# A nanobody against a DnaA C-terminal domain

The starting design is a 112-residue nanobody that sits across a mostly helical patch of its target, the chromosomal replication initiator DnaA C-terminal domain-containing protein from Filimonas. All structures and outcomes here are predictions, with no measured affinity behind them.

Target sequence: MANMLKRERGTFPANPDFEMWLVENKGNFALSSVAAVVCEALRVDIKHLRARDKPQWITDARQIYCYMARNLTNASYNEIAMRICRMHPSVISAERNIKDKIAIQDEIIVEKVNIVYSYFRRVEYANA

Starting nanobody: EVQLVESGGGLVQAGGSLRLSCVASGITFNTDYMAWYRQPPGNERDWVATIFFERITYADSVKGRFTVSRDNAKNTLYLQMNSLEPEDTATYYCWDILRDIWGQGTLVTVSS

The predicted pose of the binder on its target:
Amino acid sequence: MANMLKRERGTFPANPDFEMWLVENKGNFALSSVAAVVCEALRVDIKHLRARDKPQWITDARQIYCYMARNLTNASYNEIAMRICRMHPSVISAERNIKDKIAIQDEIIVEKVNIVYSYFRRVEYANA
Amino acid sequence: EVQLVESGGGLVQAGGSLRLSCVASGITFNTDYMAWYRQPPGNERDWVATIFFERITYADSVKGRFTVSRDNAKNTLYLQMNSLEPEDTATYYCWDILRDIWGQGTLVTVSS
Repeated sequence: MANMLKRERGTFPANPDFEMWLVENKGNFALSSVAAVVCEALRVDIKHLRARDKPQWITDARQIYCYMARNLTNASYNEIAMRICRMHPSVISAERNIKDKIAIQDEIIVEKVNIVYSYFRRVEYANA
Repeated sequence: EVQLVESGGGLVQAGGSLRLSCVASGITFNTDYMAWYRQPPGNERDWVATIFFERITYADSVKGRFTVSRDNAKNTLYLQMNSLEPEDTATYYCWDILRDIWGQGTLVTVSS
């Protein structure tokens, strides 16, 4: 899987449809909805987003929640942090980390972000 | 506007069963991404079950006793609750997750 993604420059690029979708949907989702979708897509129990000392795949989900929440909701850093029992600097760091990893095409993070995106789009299509 | 209405709650003895319904009204509704939550008296809402298309997941505390089903033709989501325990006493809510719409709830009381 990962080797196939490295075969072509931009095989797993920043998805231009995803980036446009984020801009178009800023403020369109409730914070609770974003948390639920991220957890459903990444197969993480939502209560684990609040826990400390969790494995990397849960930490990835928490950081992706922060990133998606900043892009899809009008919630403040503090509101996003409170939902996961963190302080606002953790959200700032998570947002920056996920943005940076997308920019460098980190295979693991990009794959997870695309899965989350596909879950939003599947539900949107079913509602049409 | 979309509105969710839960029904089927009531008083039941421990070991009994109840079937809750969540009926949507409004222009459009689908049961592809929904949840059941419950709020015990004096406590916060607890997750019960999530429905995502063909996948249904349950909280550990209700696995094997509660079953979710749906009838899209009737815009209805169901929660079949068996082997009820006093700890299941709560107001039960359905949630349209992506629209962030909650019903008003239906009270379930399980007595010893």

Residues are numbered sequentially along each chain, without an antibody numbering scheme.

In the binder's CDR1, N30 hydrogen-bonds to target N127, while Y33 lies against target V37, E40 and V123 and hydrogen-bonds to the backbone of A36 and V37. In CDR2, F52 and F53 cover helical surface, and E54 and R55 form salt bridges with target R122 and E40, respectively. CDR3 sets W95, I97, L98 and D100 along the target stretch from F29 to A36, with L98 also reaching F120 and V123.

Every replacement is in the binder. Each variant is made from, and compared with, the working design, meaning the best so far.

## The CDR2 aromatics and the surrounding loops

What happens with F52Y and F53L together? The variant ranks lower. Binder F52 rests against target E40 and Y119, and F53 against R122, V123 and A126. With a hydroxyl added to one ring and the other ring removed, the binder has no reliable placement, and either change could be responsible.

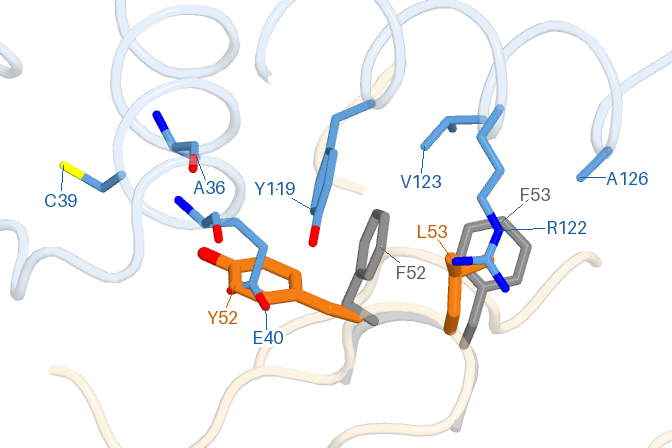
F52Y and F53L, overlaid on the earlier pose near target E40, Y119, R122 and V123, with old side chains gray, new ones orange and target residues blue. These views use one predicted model apiece and draw its polar contacts as dashes; some don't hold up in repeat predictions, and the text doesn't count them.

How do R55Y and D100Q fare? They come out far behind in the prediction. Binder R55 pairs with target E40 and hydrogen-bonds to Y119, though it sits near the like charge of R43; D100 touches A30 and hydrogen-bonds to S32. Tyrosine cannot keep the salt bridge and glutamine lengthens the other side chain, both plausible reasons why the pose becomes uncertain.

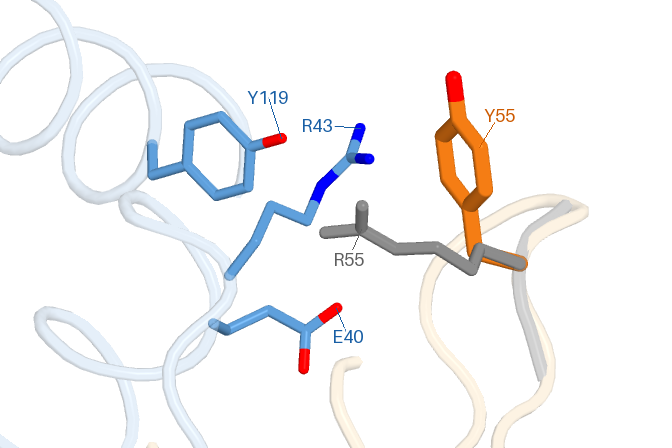
R55Y, overlaid on the earlier pose beside target E40, R43 and Y119.

What do N30Q and L98S do? The pair is computed to be unfavorable, and no clear binding mode emerges. Glutamine lengthens the amide that bonds to target N127. Serine puts a small polar group where leucine fits among target F29, F120 and V123, which probably suits that hydrophobic patch poorly, although its effect is not isolated.

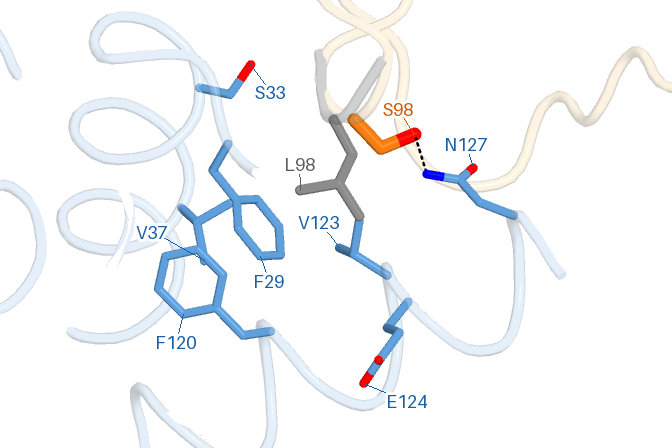
L98S among target F29, V37, F120 and V123.

Where do D32L and F53I lead? This variant ranks higher and becomes the working design. Binder D32 only grazes target A126, whereas leucine settles against it, plausibly a better partner for a methyl group than a carboxylate is. I53 keeps the contact with R122 but gives up V123 and A126.

The neighbors shift too. Binder Y33 loses its hydrogen bond to the A36 backbone and its packing against V37 and E40, and now lies against target Y119 and bonds to its backbone. Binder F52 gains V37. Neither replacement can take sole credit.

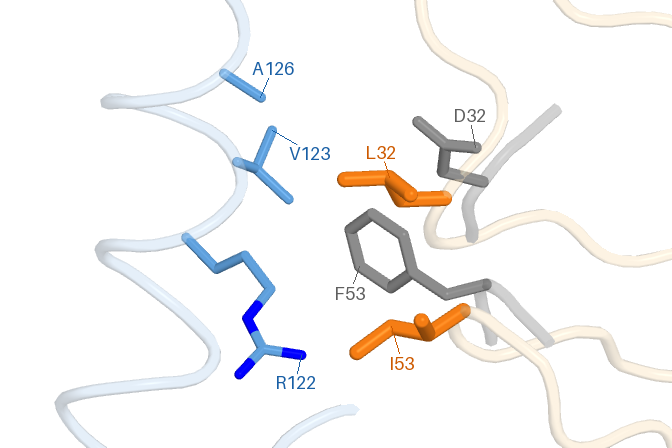
D32L and F53I beside target R122, V123 and A126.

What follows from Y33L with I53F? The variant comes out behind in the prediction. F53 reaches target V123 as well as R122, but L33 keeps only V123, losing tyrosine's contact and hydrogen bond with Y119. Binder F52 also lets go of V37, and L98 of F120. These losses suggest that the tyrosine helps seat the binder.

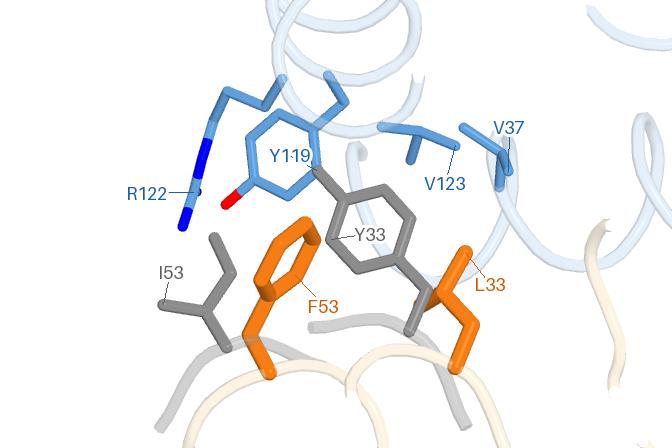
Y33L and I53F near target V37, Y119, R122 and V123.

## The CDR3 footprint and its CDR2 neighbors

How does W95Q perform alone? It ranks far lower, with no dependable pose. Tryptophan lays a broad ring over target S32 and A36, small residues that leave the helix surface accessible. A narrow, polar glutamine probably cannot cover the same area.

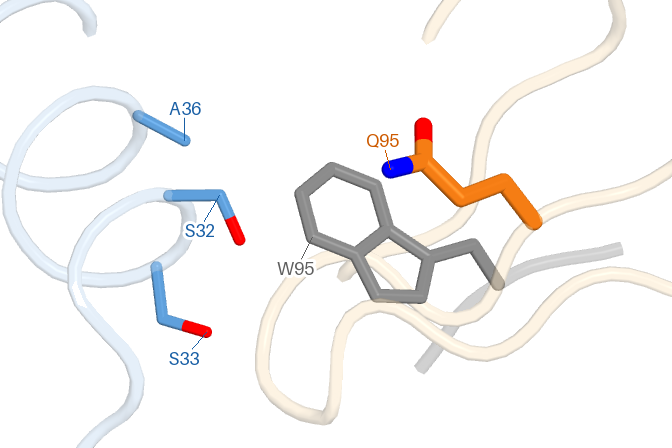
W95Q beside target S32, S33 and A36.

And F52H with I97L? Together they are computed to be strongly unfavorable. Binder F52 now spans target A36, V37, E40 and Y119, a surface that may suit a smaller, more polar histidine less well. I97 bonds to target S33 through its backbone, which leucine could also do in principle. The prediction settles on no arrangement that would separate the two effects.

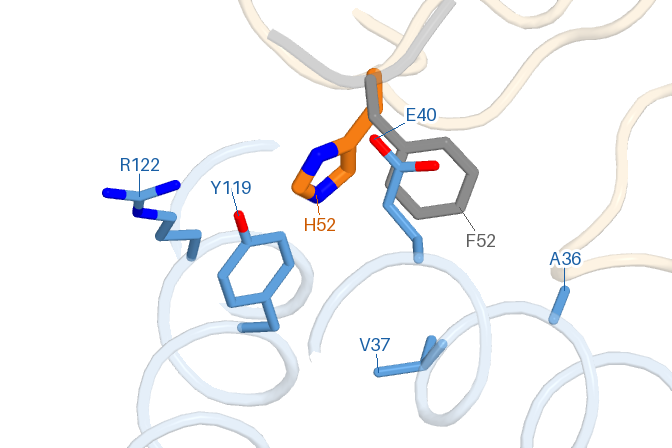
F52H near target A36, V37, E40 and Y119.

What does I53L do by itself? The variant falls far behind in the prediction and cannot be placed with confidence. Isoleucine leans on target R122, and leucine has the same size and similar hydrophobicity, differing in where it branches. That contact does not explain so large an effect.

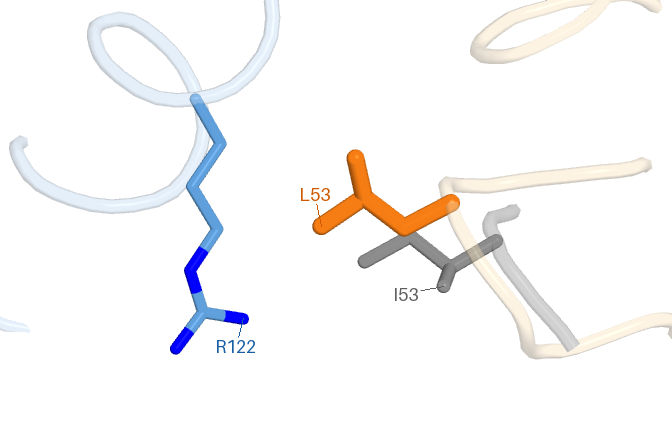
I53L beside target R122.

What comes of W95M and R99F? This variant ranks much lower, and its position on the target is unresolved. Methionine is hydrophobic but lacks the flat ring that covers target S32 and A36, while phenylalanine replaces a charged residue that only brushes N127. The result fits a need for tryptophan's shape, though R99F may contribute.

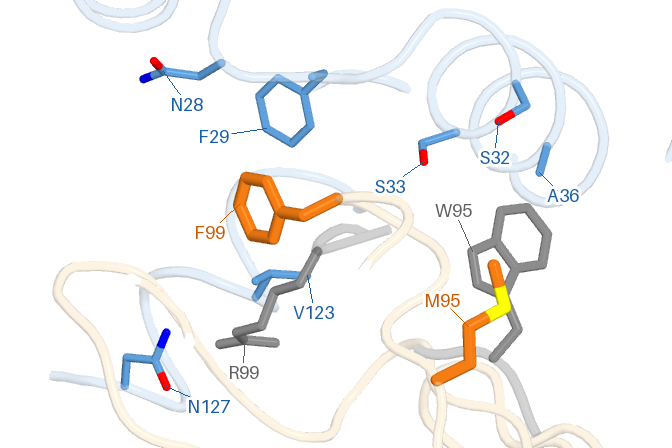
W95M and R99F near target S32, S33, A36 and N127.

How does the prediction treat I53M with L98H? It ranks them far lower and finds no convincing pose. Methionine offers a more flexible chain to target R122. Histidine brings a polar ring into leucine's place among target F29, V37, F120 and V123, where it may find few hydrogen-bond partners. Either could be the cause.

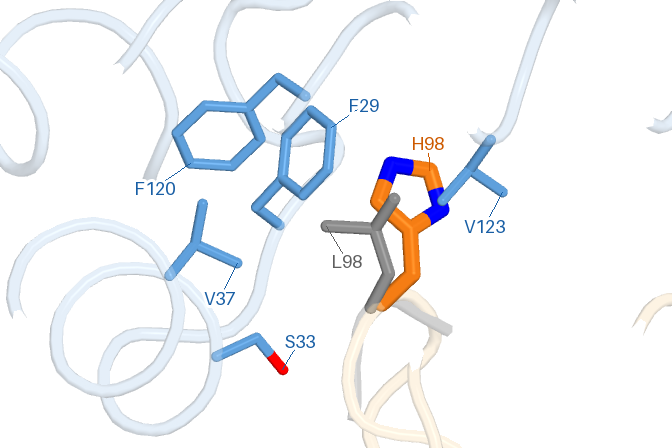
L98H among target F29, V37, F120 and V123.

What is the effect of D100L? It is computed to be highly unfavorable, leaving the docking uncertain. In the working design, aspartate touches target A30 in a loop near S32 and S33. Leucine might seem a natural partner for alanine, but this spot appears to prefer a small polar side chain.

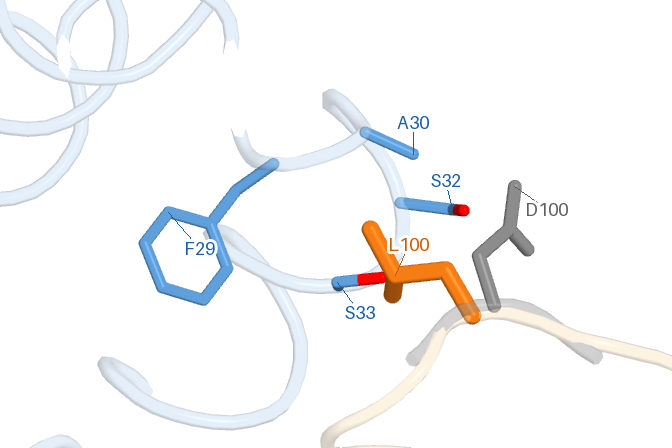
D100L, overlaid on the earlier pose near target F29, A30, S32 and S33.

## The CDR1 edge and the contacts across from it

How do the binder replacements F29I and L32I turn out? They come out far behind in the prediction, without a trustworthy pose. Binder F29 only skims target N127, and L32 rests on A126. Both new side chains branch next to the backbone and might reshape CDR1, but the contacts alone do not account for the result.

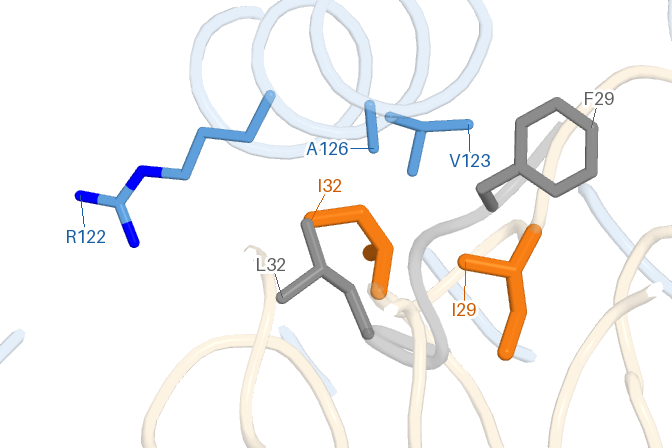
F29I and L32I, with target R122, V123 and A126.

What about T28S? It ranks about level, so the working design keeps threonine. T28 makes only glancing contact with target N127, and serine has no consistent partner. The missing methyl group seems to matter little at this edge.

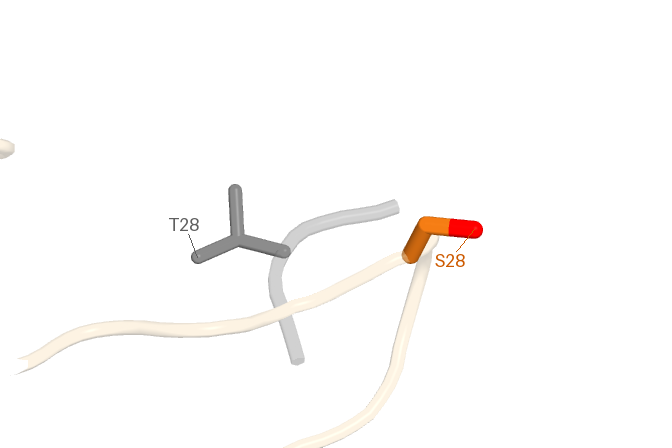
T28S, with the old binder overlaid on the new pose and no target residue close enough to draw.

What results from I53D with R55W? The combination is computed to be very unfavorable. Aspartate could in principle pair with target R122, and tryptophan removes the like charge beside target R43, which R55 lies against. Yet no firm pose appears. Lost nonpolar contact at 53 or excess bulk at 55 may outweigh the apparent charge benefits.

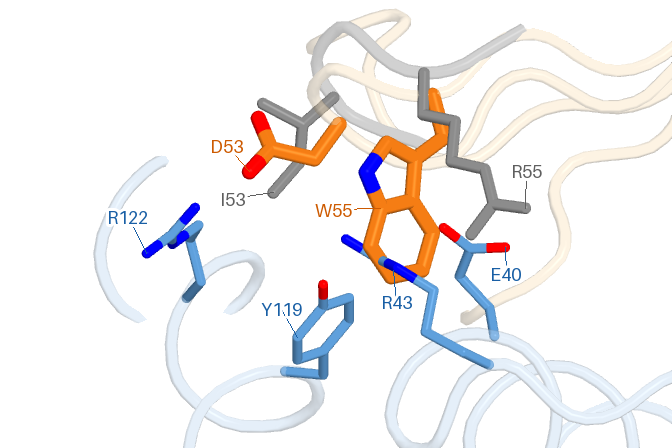
I53D and R55W, overlaid on the earlier pose near target E40, R43 and R122.

Where do F52L and L98M land? They rank far lower, and the complex is poorly defined. Both keep hydrophobic character, but position 52 loses its ring against target V37 and Y119, and position 98 trades a branched chain for a straight one beside F29 and F120. Shape apparently matters at one or both sites.

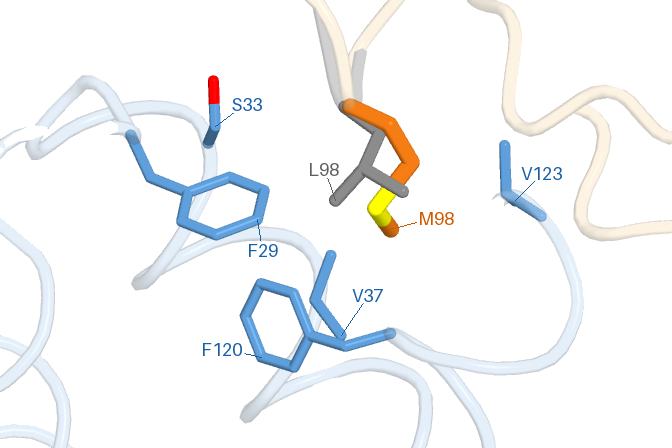
L98M, overlaid on the earlier pose among target F29, V37, F120 and V123.

How does I97Q fare? This variant trails by a wide margin in the prediction and has no assured placement. The hydrogen bond from I97 to target S33 uses the binder's backbone, so it does not explain the loss directly. Isoleucine may help hold CDR3 in the shape that presents that backbone.

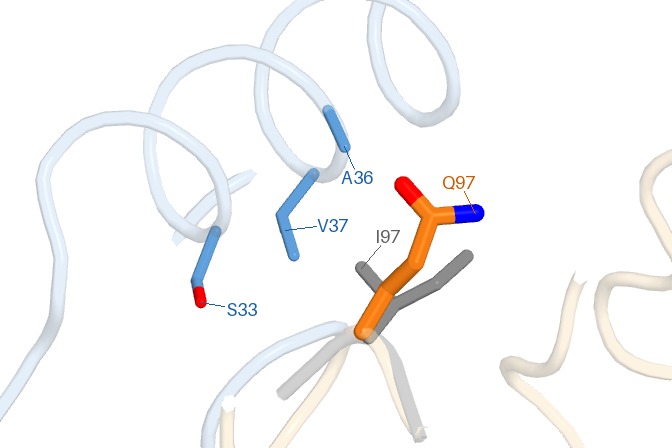
I97Q near target S33, A36 and V37.

## The base of CDR2 and the interface rim

What does T50S do? It ranks far higher and is carried into the working design. Neither threonine nor serine makes lasting contact with the target, but binder F29 now rests against target N127, and binder R55 against E40. The effect is presumably indirect: removing a methyl group may let nearby side chains and loops settle differently.

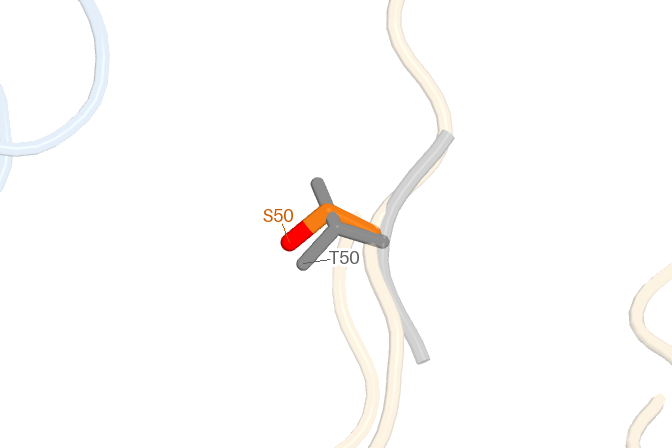
T50S, with no target residue close enough to draw.

What happens when I53F accompanies D100N? The pair is computed to be favorable, and both join the working design. F53 adds target V123 to its contact with R122. N100 touches target A30 as aspartate does, keeping a similar size without the charge. Binder F29 loses its packing against N127.

I53F also appears in the earlier variant with Y33L, which ranks lower. That casts suspicion on Y33L, but the backgrounds differ, and neither replacement here is tested alone.

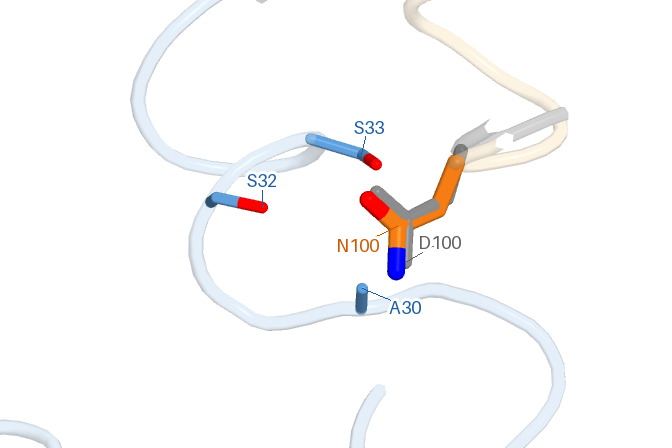
D100N near target A30, S32 and S33.

What do N30S and N100D bring? The variant comes out far behind in the prediction. The shorter serine loses the hydrogen bond to target N127 and scarcely reaches it. D100 still touches target A30, and binder F52 gains contact with Y119. The lost bond and the restored negative charge are both possible causes.

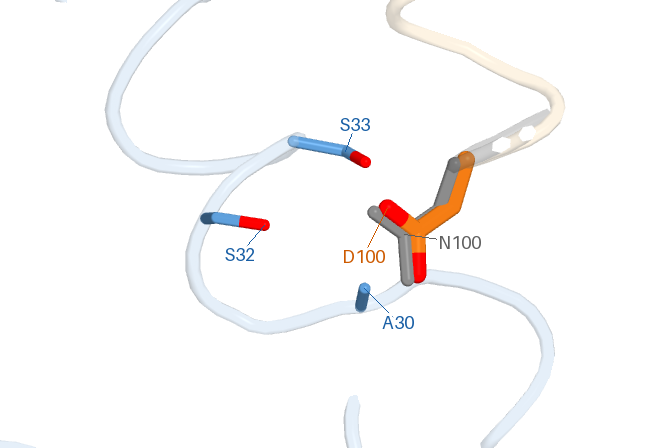
N100D near target A30, S32 and S33.

## What this target wants from a binder

The best design overall carries D32L, T50S and D100N, with position 53 back at its original phenylalanine. It ranks far higher than the start, and its interface is predicted with confidence.

Final nanobody: EVQLVESGGGLVQAGGSLRLSCVASGITFNTLYMAWYRQPPGNERDWVASIFFERITYADSVKGRFTVSRDNAKNTLYLQMNSLEPEDTATYYCWDILRNIWGQGTLVTVSS

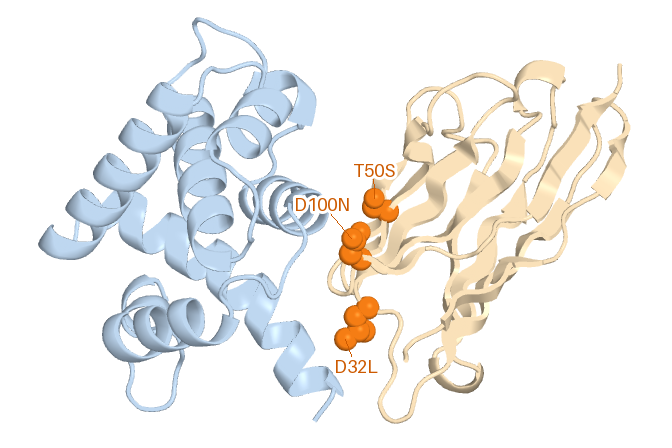
The whole final complex, with the target pale blue, the binder pale orange and side chains that differ from the start as orange spheres.

The predictions favor broad aromatic side chains over the target's helices: binder Y33 against Y119 and V123, with a hydrogen bond to the Y119 backbone; F52 against V37 and E40; F53 against R122 and V123; and W95 over S32, S33 and A36. Isoleucine is also workable at 53. They favor leucine at 98 for the hydrophobic patch of target F29, F120 and V123, and isoleucine at 97, whose backbone bonds to S33.

Around this core, the predictions favor binder N30 for its hydrogen bond to N127, R55 for its salt bridge with E40 despite nearby R43, and a small polar residue at 100, preferably asparagine, beside A30. Leucine at 32 belongs to a favorable pair, while serine at 50 gives a large predicted gain by itself without steady target contact.

The clearest things to avoid, each unfavorable alone in the predictions, are glutamine at 95 or 97 and leucine at 53 or 100. Variants that alter Y33, F52, R55 or L98 also rank lower, though always alongside another replacement. On this surface, the predictions favor matching the shape of a side chain as well as its chemistry.